The target is YfcG, a disulfide-bond oxidoreductase from Synechococcales. Its binding site combines a patch of aromatic side chains, a neighboring polar region and several loops. The binder is a three-helix minibinder of 63 residues. Nothing here was measured: structures and outcomes alike are computational predictions.

Target sequence: MTITIYGGPQTRASMPRWYLEEKGIPYELVDIALSSGQNLQADFLSVNPFGKLPAMCDQSVTDAAGRPTTLFESGAILLHLAEHHGREATSSSEKSLISQWTHFANSTLAFAIFVPDQKTKILPRLLKQLNTQLSEGFLVGNTWGAADCAVTAYLAYIKLFFPNEDLSPYPQIDILIEETKRRPAYKKVMGIG

Starting binder: MKSNEELIQELLEKFDKALEEKGADLGDFSVQDVADVMVILLESAKELGDVDKAVEEFMKKMQ

Modelled complex:
Amino acid sequence: MTITIYGGPQTRASMPRWYLEEKGIPYELVDIALSSGQNLQADFLSVNPFGKLPAMCDQSVTDAAGRPTTLFESGAILLHLAEHHGREATSSSEKSLISQWTHFANSTLAFAIFVPDQKTKILPRLLKQLNTQLSEGFLVGNTWGAADCAVTAYLAYIKLFFPNEDLSPYPQIDILIEETKRRPAYKKVMGIG
Amino acid sequence: MKSNEELIQELLEKFDKALEEKGADLGDFSVQDVADVMVILLESAKELGDVDKAVEEFMKKMQ
């Protein structure tokens, strides 16, 4: 395959893999053995010099010397996939909006979900605004894309980790999470039957 | 009966310790990778009724 996703053993590299599965983009998954330090060996460090997962190599997008694109950070991976394979991100405005949402998801939303103080004080405001945005359709453009992938992956974690969290104030988010859990691509990536 | 929050905290602590025993570091995982591992461990612990066994079996599959 021209696209390789690097993940940890038994981990899913779930966000980039979910995007690839939803868009029907062929890829290979390679497990990096963190317990044996494979992430710190020269061959993986050539993909990500910081030794962290997930990472990607794309043989179809090369520099002038013919070297494939390698990326780390799930948000950067998603924007790359959207631009080059996902039939979206066709304008500079769309690229900017996708970048905004992937950064929002990986920093602002992630900390609001997983940091207990922020979950109490910040998350309600974020969910209120996200509920409004999602009631109007997809986050960028007219189809599910990289922005929706990033934000929804984190929203789904709310119910996976905190099933008693009351989402009734945010009905569009509640609906979105339940719909997401039924998507064949999501189920495949998350190992949900 | 333990809440999911309590179970997740216990699983994370045991996973962190198991990683240290193998010479690995939790900090090498992204937030998403840790979240995905916790989903796997949570499911396994509920199925087995045993947090320690869930972590032990996960670590055996992890090279």

Each candidate is made from the best design so far and compared with it. The first carries F29L, and the target is predicted to find it a tighter partner. In the loop before the binder's second helix, leucine rests against target T11 and L34, just as phenylalanine did. The smaller, branched side chain may fit more comfortably, though the contacts do not explain the gain. The edit is kept.

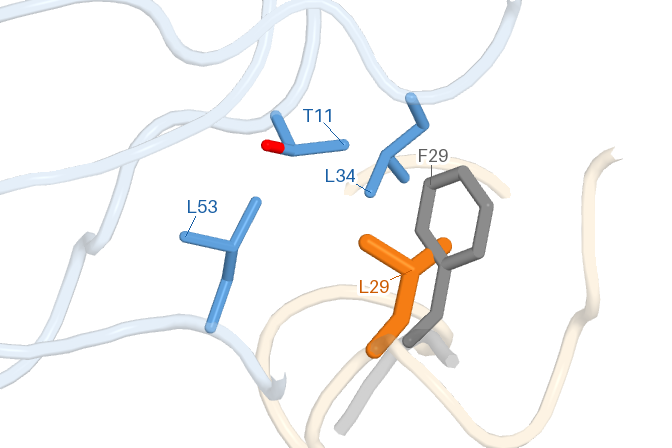
F29L beside target T11, L34 and L53, with the old side chain gray, the new one orange and target residues blue. These views use one predicted model apiece and draw its polar contacts as dashes; a bond that most other predictions lack is treated as absent in the text.

Predicted affinity after V39L stands above that of the best design so far. On the second helix, both valine and leucine meet target Y157, L160 and F161, but leucine's extra carbon probably fills this hydrophobic patch better. Elsewhere, binder D36 gains a salt bridge to target R12, while binder L29 and M62 reach target L53 and Q10, respectively. V39L carries forward.

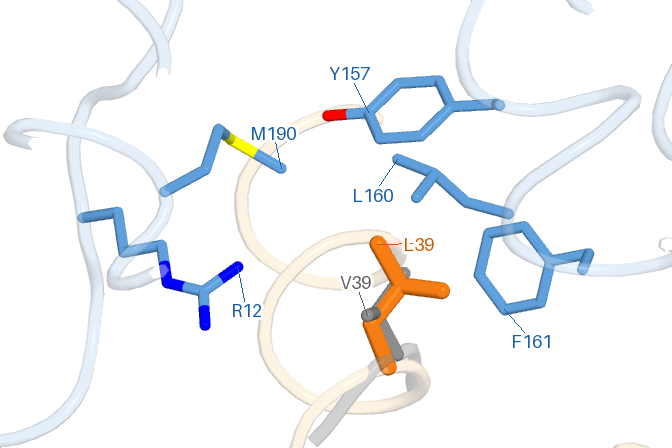
V39L with target Y157, L160 and F161.

Incorporating N4S is expected to reduce affinity. Asparagine, on the first helix, hydrogen-bonds to the backbone of target F161, whereas serine only grazes that residue. Serine is also polar but seems too short to span the gap, so N4 stays.

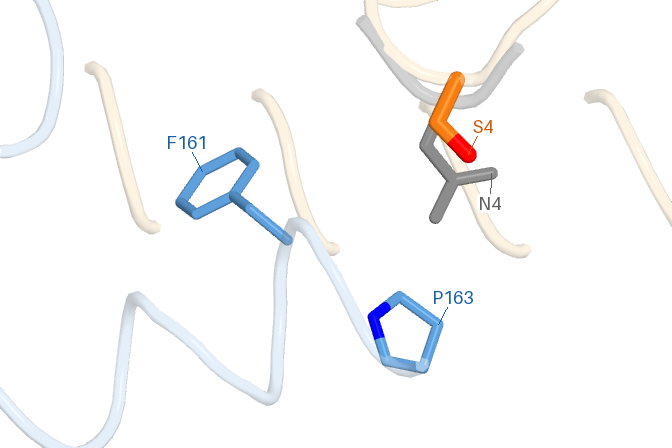
N4S with target F161 and P163.

Introduced into the binder, L39A gives a lower computed affinity. Alanine still touches target L160 and F161 but no longer reaches Y157, suggesting an underfilled patch. Binder N4 also loses its hydrogen bond to the target. Leucine is retained.

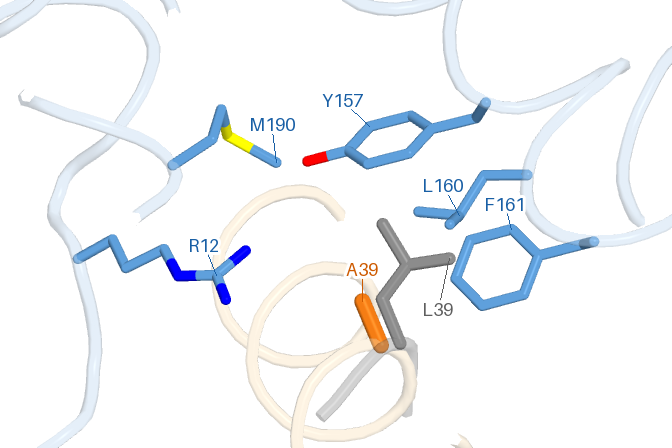
L39A with target Y157, L160 and F161.

Introducing A24R sharply lowers predicted affinity. This loop alanine sits against target L34, while arginine hydrogen-bonds to that residue's backbone and leans on target G37. Nearby, binder D28 loses its hydrogen bond to target N39, and binder L29 parts from target L53. Accommodating the long side chain may unsettle the loop, and the edit is dropped.

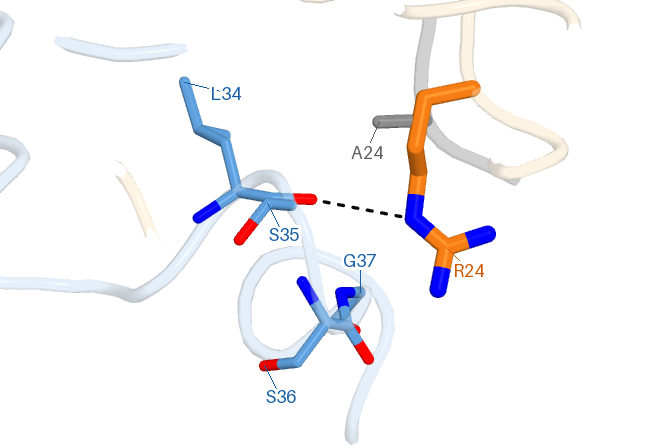
A24R with target L34, S35, S36 and G37.

With D33E, the target is predicted to find the binder an essentially unchanged partner. On the second helix, glutamate preserves aspartate's contact with target T11 and its hydrogen bond to the backbone of target A13. It adds a hydrogen bond to T11 and reaches target L53 and P54. The cost of ordering a more flexible side chain may cancel these additions. D33 remains.

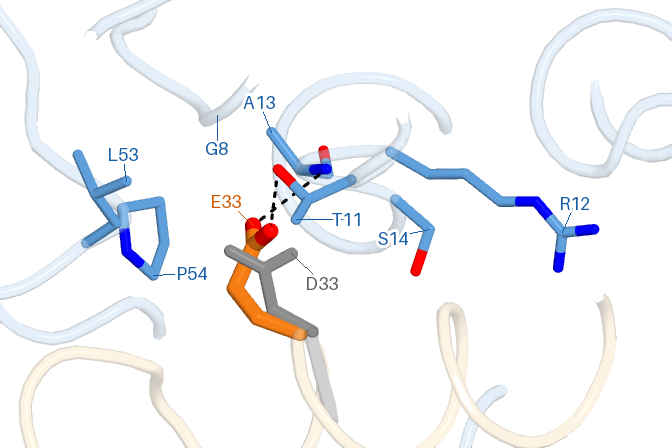
D33E with target T11, A13, L53 and P54.

Modelled affinity after L39K stands far below that of the best design so far. Lysine finds a hydrogen bond to the backbone of target M190 but gives up target Y157, and binder D36 loses its salt bridge to target R12. A positive charge is plausibly unwelcome beside both a hydrophobic patch and an arginine. The candidate is set aside.

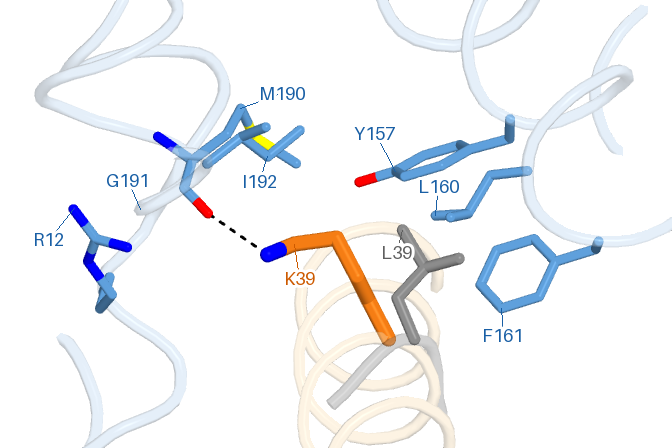
L39K with target R12, Y157, L160, F161 and M190.

Incorporating L42Y is predicted to reduce affinity greatly. Neither side chain at this second-helix position makes lasting contact with the target, so direct contacts offer no explanation. Binder N4 does lose its hydrogen bond to target F161, hinting that the bulky ring shifts the binder's own helices. L42 stays.

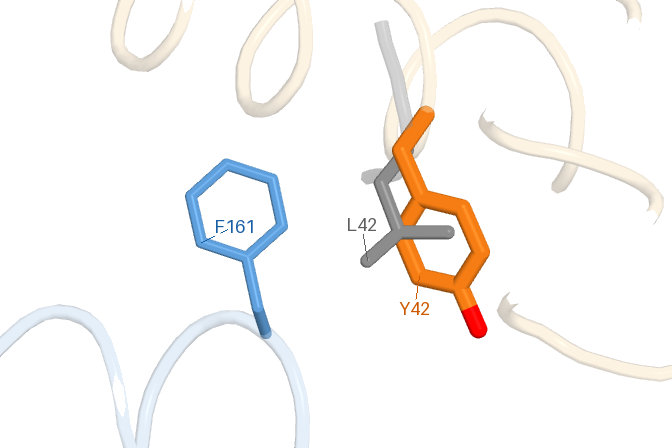
L42Y with target F161.

Placed in the binder, L39F gives a weaker predicted affinity. The ring keeps target L160 and F161 but misses Y157, and the salt bridge from binder D36 to target R12 disappears. Shape appears to matter as well as hydrophobicity, and leucine holds its place.

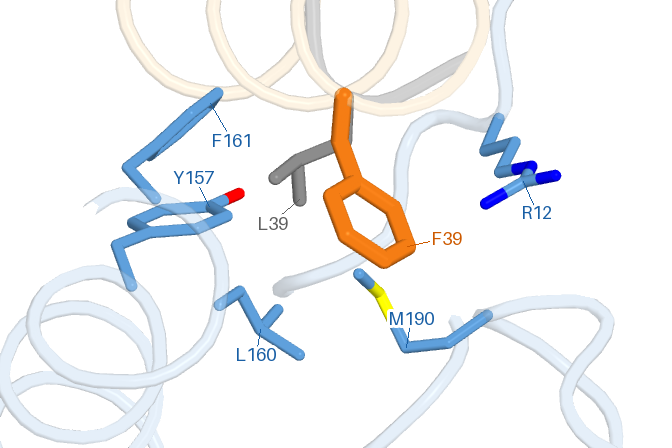
L39F with target R12, Y157, L160 and F161.

Introducing K22N+M38R lowers computed affinity steeply. Beforehand, binder K22 only brushes target S35, and binder M38 lies against target F161. Afterward, the binder cannot be placed reliably on the target. A charge facing the aromatic patch is a reasonable suspect, but neither edit is tested alone, and both are discarded.

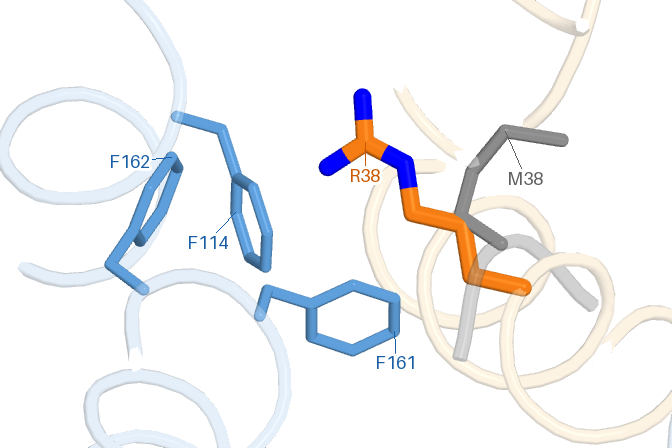
M38R with target F114, F161 and F162.

With V31G+L42V, the target is expected to find the binder a much looser partner. Binder V31 lightly touches target F114 and Y154, and binder L42 has no persistent target contact, yet the edited binder has no dependable binding arrangement. Glycine and valine both favor helices less than the residues they replace, so the second helix may suffer. Their effects cannot be separated here, and neither is kept.

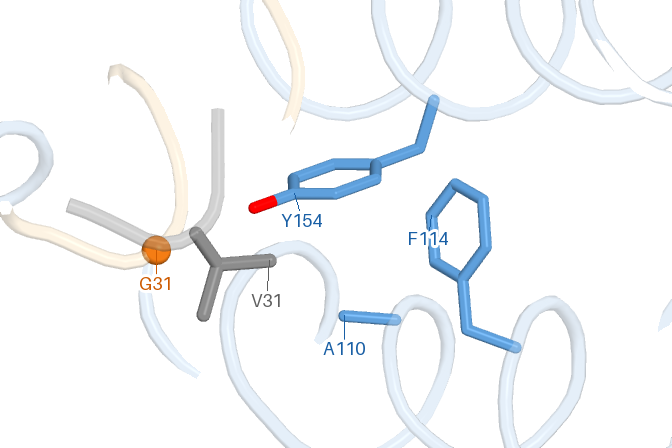
V31G with target A110, F114 and Y154.

Predicted affinity after V31A falls below that of the best design so far. Alanine loses valine's glancing contacts with target F114 and Y154. Because alanine suits helices well, this suggests that valine's bulk is useful, either against the target or within the binder. V31 is retained.

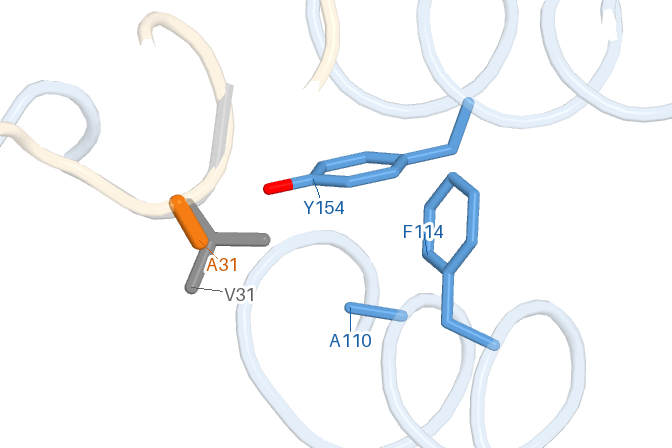
V31A with target A110, F114 and Y154.

Incorporating A24L reduces modelled affinity. Leucine keeps alanine's contact with target L34 and adds S35, but binder D28 loses its hydrogen bond to target N39, and binder L29 leaves target L34 and L53. As with arginine, a larger residue seems to make contacts at its neighbors' expense. Alanine stays.

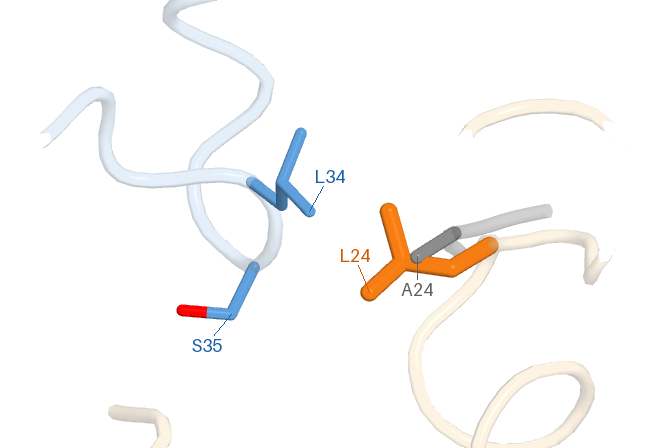
A24L with target L34 and S35.

Introduced together, V37I+M62W give an improved predicted affinity. Isoleucine, like valine, only skims target Q10 and T11 from the second helix. Near the binder's C-terminus, methionine touched just target Q10, whereas tryptophan spreads across target P9, Q10 and L34 and hydrogen-bonds to S35. Its broad ring and polar NH plausibly suit this surface, although no candidate isolates either edit. The backbones of binder K22 and F58 also gain hydrogen bonds to target S35 and Q10, respectively, while binder D36 loses its salt bridge and binder L29 leaves target L53. Both edits carry forward.

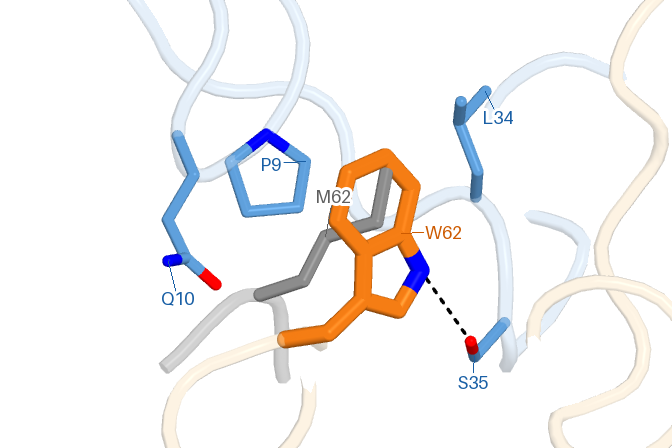
M62W with target P9, Q10, L34 and S35.

Introducing I8L+Q63N keeps computed affinity about where it was. On the first helix, leucine covers target F161 and F162 as isoleucine did. At the terminus, glutamine's contact with target P9 and its backbone hydrogen bond to target S35 give way to faint contacts in the same area. The pair is not adopted.

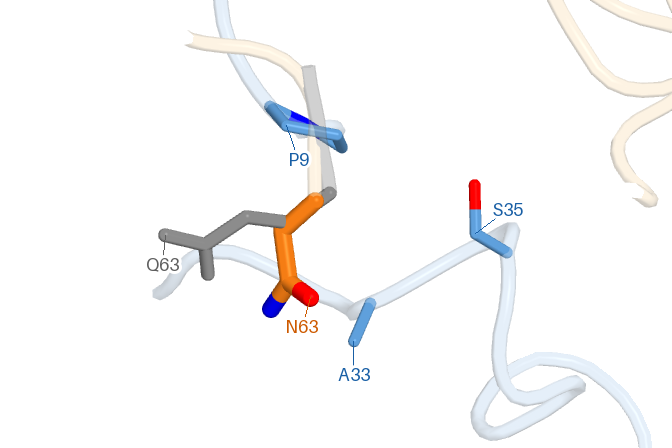
Q63N with target P9, A33 and S35.

With Q63N alone, the target is predicted to find the binder much the same partner. Asparagine loses target P9 but retains the backbone-to-backbone hydrogen bond with target S35, which needs no particular side chain. Binder F58 loses its hydrogen bond to target Q10 without evident cost. Q63 remains.

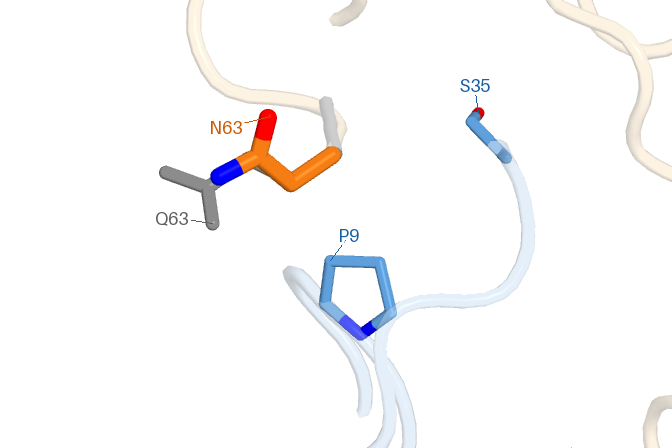
Q63N with target P9 and S35.

The best design overall is F29L+V37I+V39L+M62W. It is predicted to bind far better than the starting binder, with a confidently modelled interface.

Final binder: MKSNEELIQELLEKFDKALEEKGADLGDLSVQDVADIMLILLESAKELGDVDKAVEEFMKKWQ

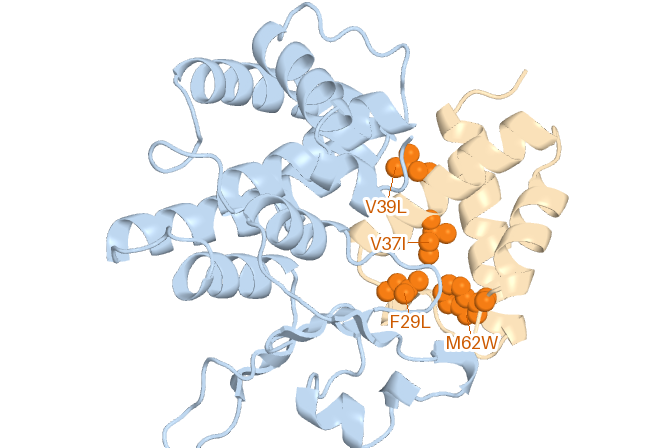
The whole final complex, with the target pale blue, the binder pale orange and side chains that differ from the start as orange spheres.

For this target, the predictions favor a second helix that matches both halves of the site. On the hydrophobic side, binder A35, M38 and L39 gather around target F161, supported by I8 and a hydrogen bond from N4 on the first helix. Leucine at 39 does better than smaller, aromatic or positively charged alternatives. On the polar side, binder Q32 hydrogen-bonds to target S74, N106 and Y154, and binder D36 to target S14 and Y157, though neither was varied. Either acidic residue serves at binder position 33.

Around that helix, the predictions favor a binder with small alanine at 24, leucine at 29, and tryptophan at 62 together with isoleucine at 37, while positions 8 and 63 tolerate conservative swaps. They argue against crowding position 24, shortening N4, placing positive charge against the aromatic patch, or treating V31 and L42 as expendable just because they make little contact with the target.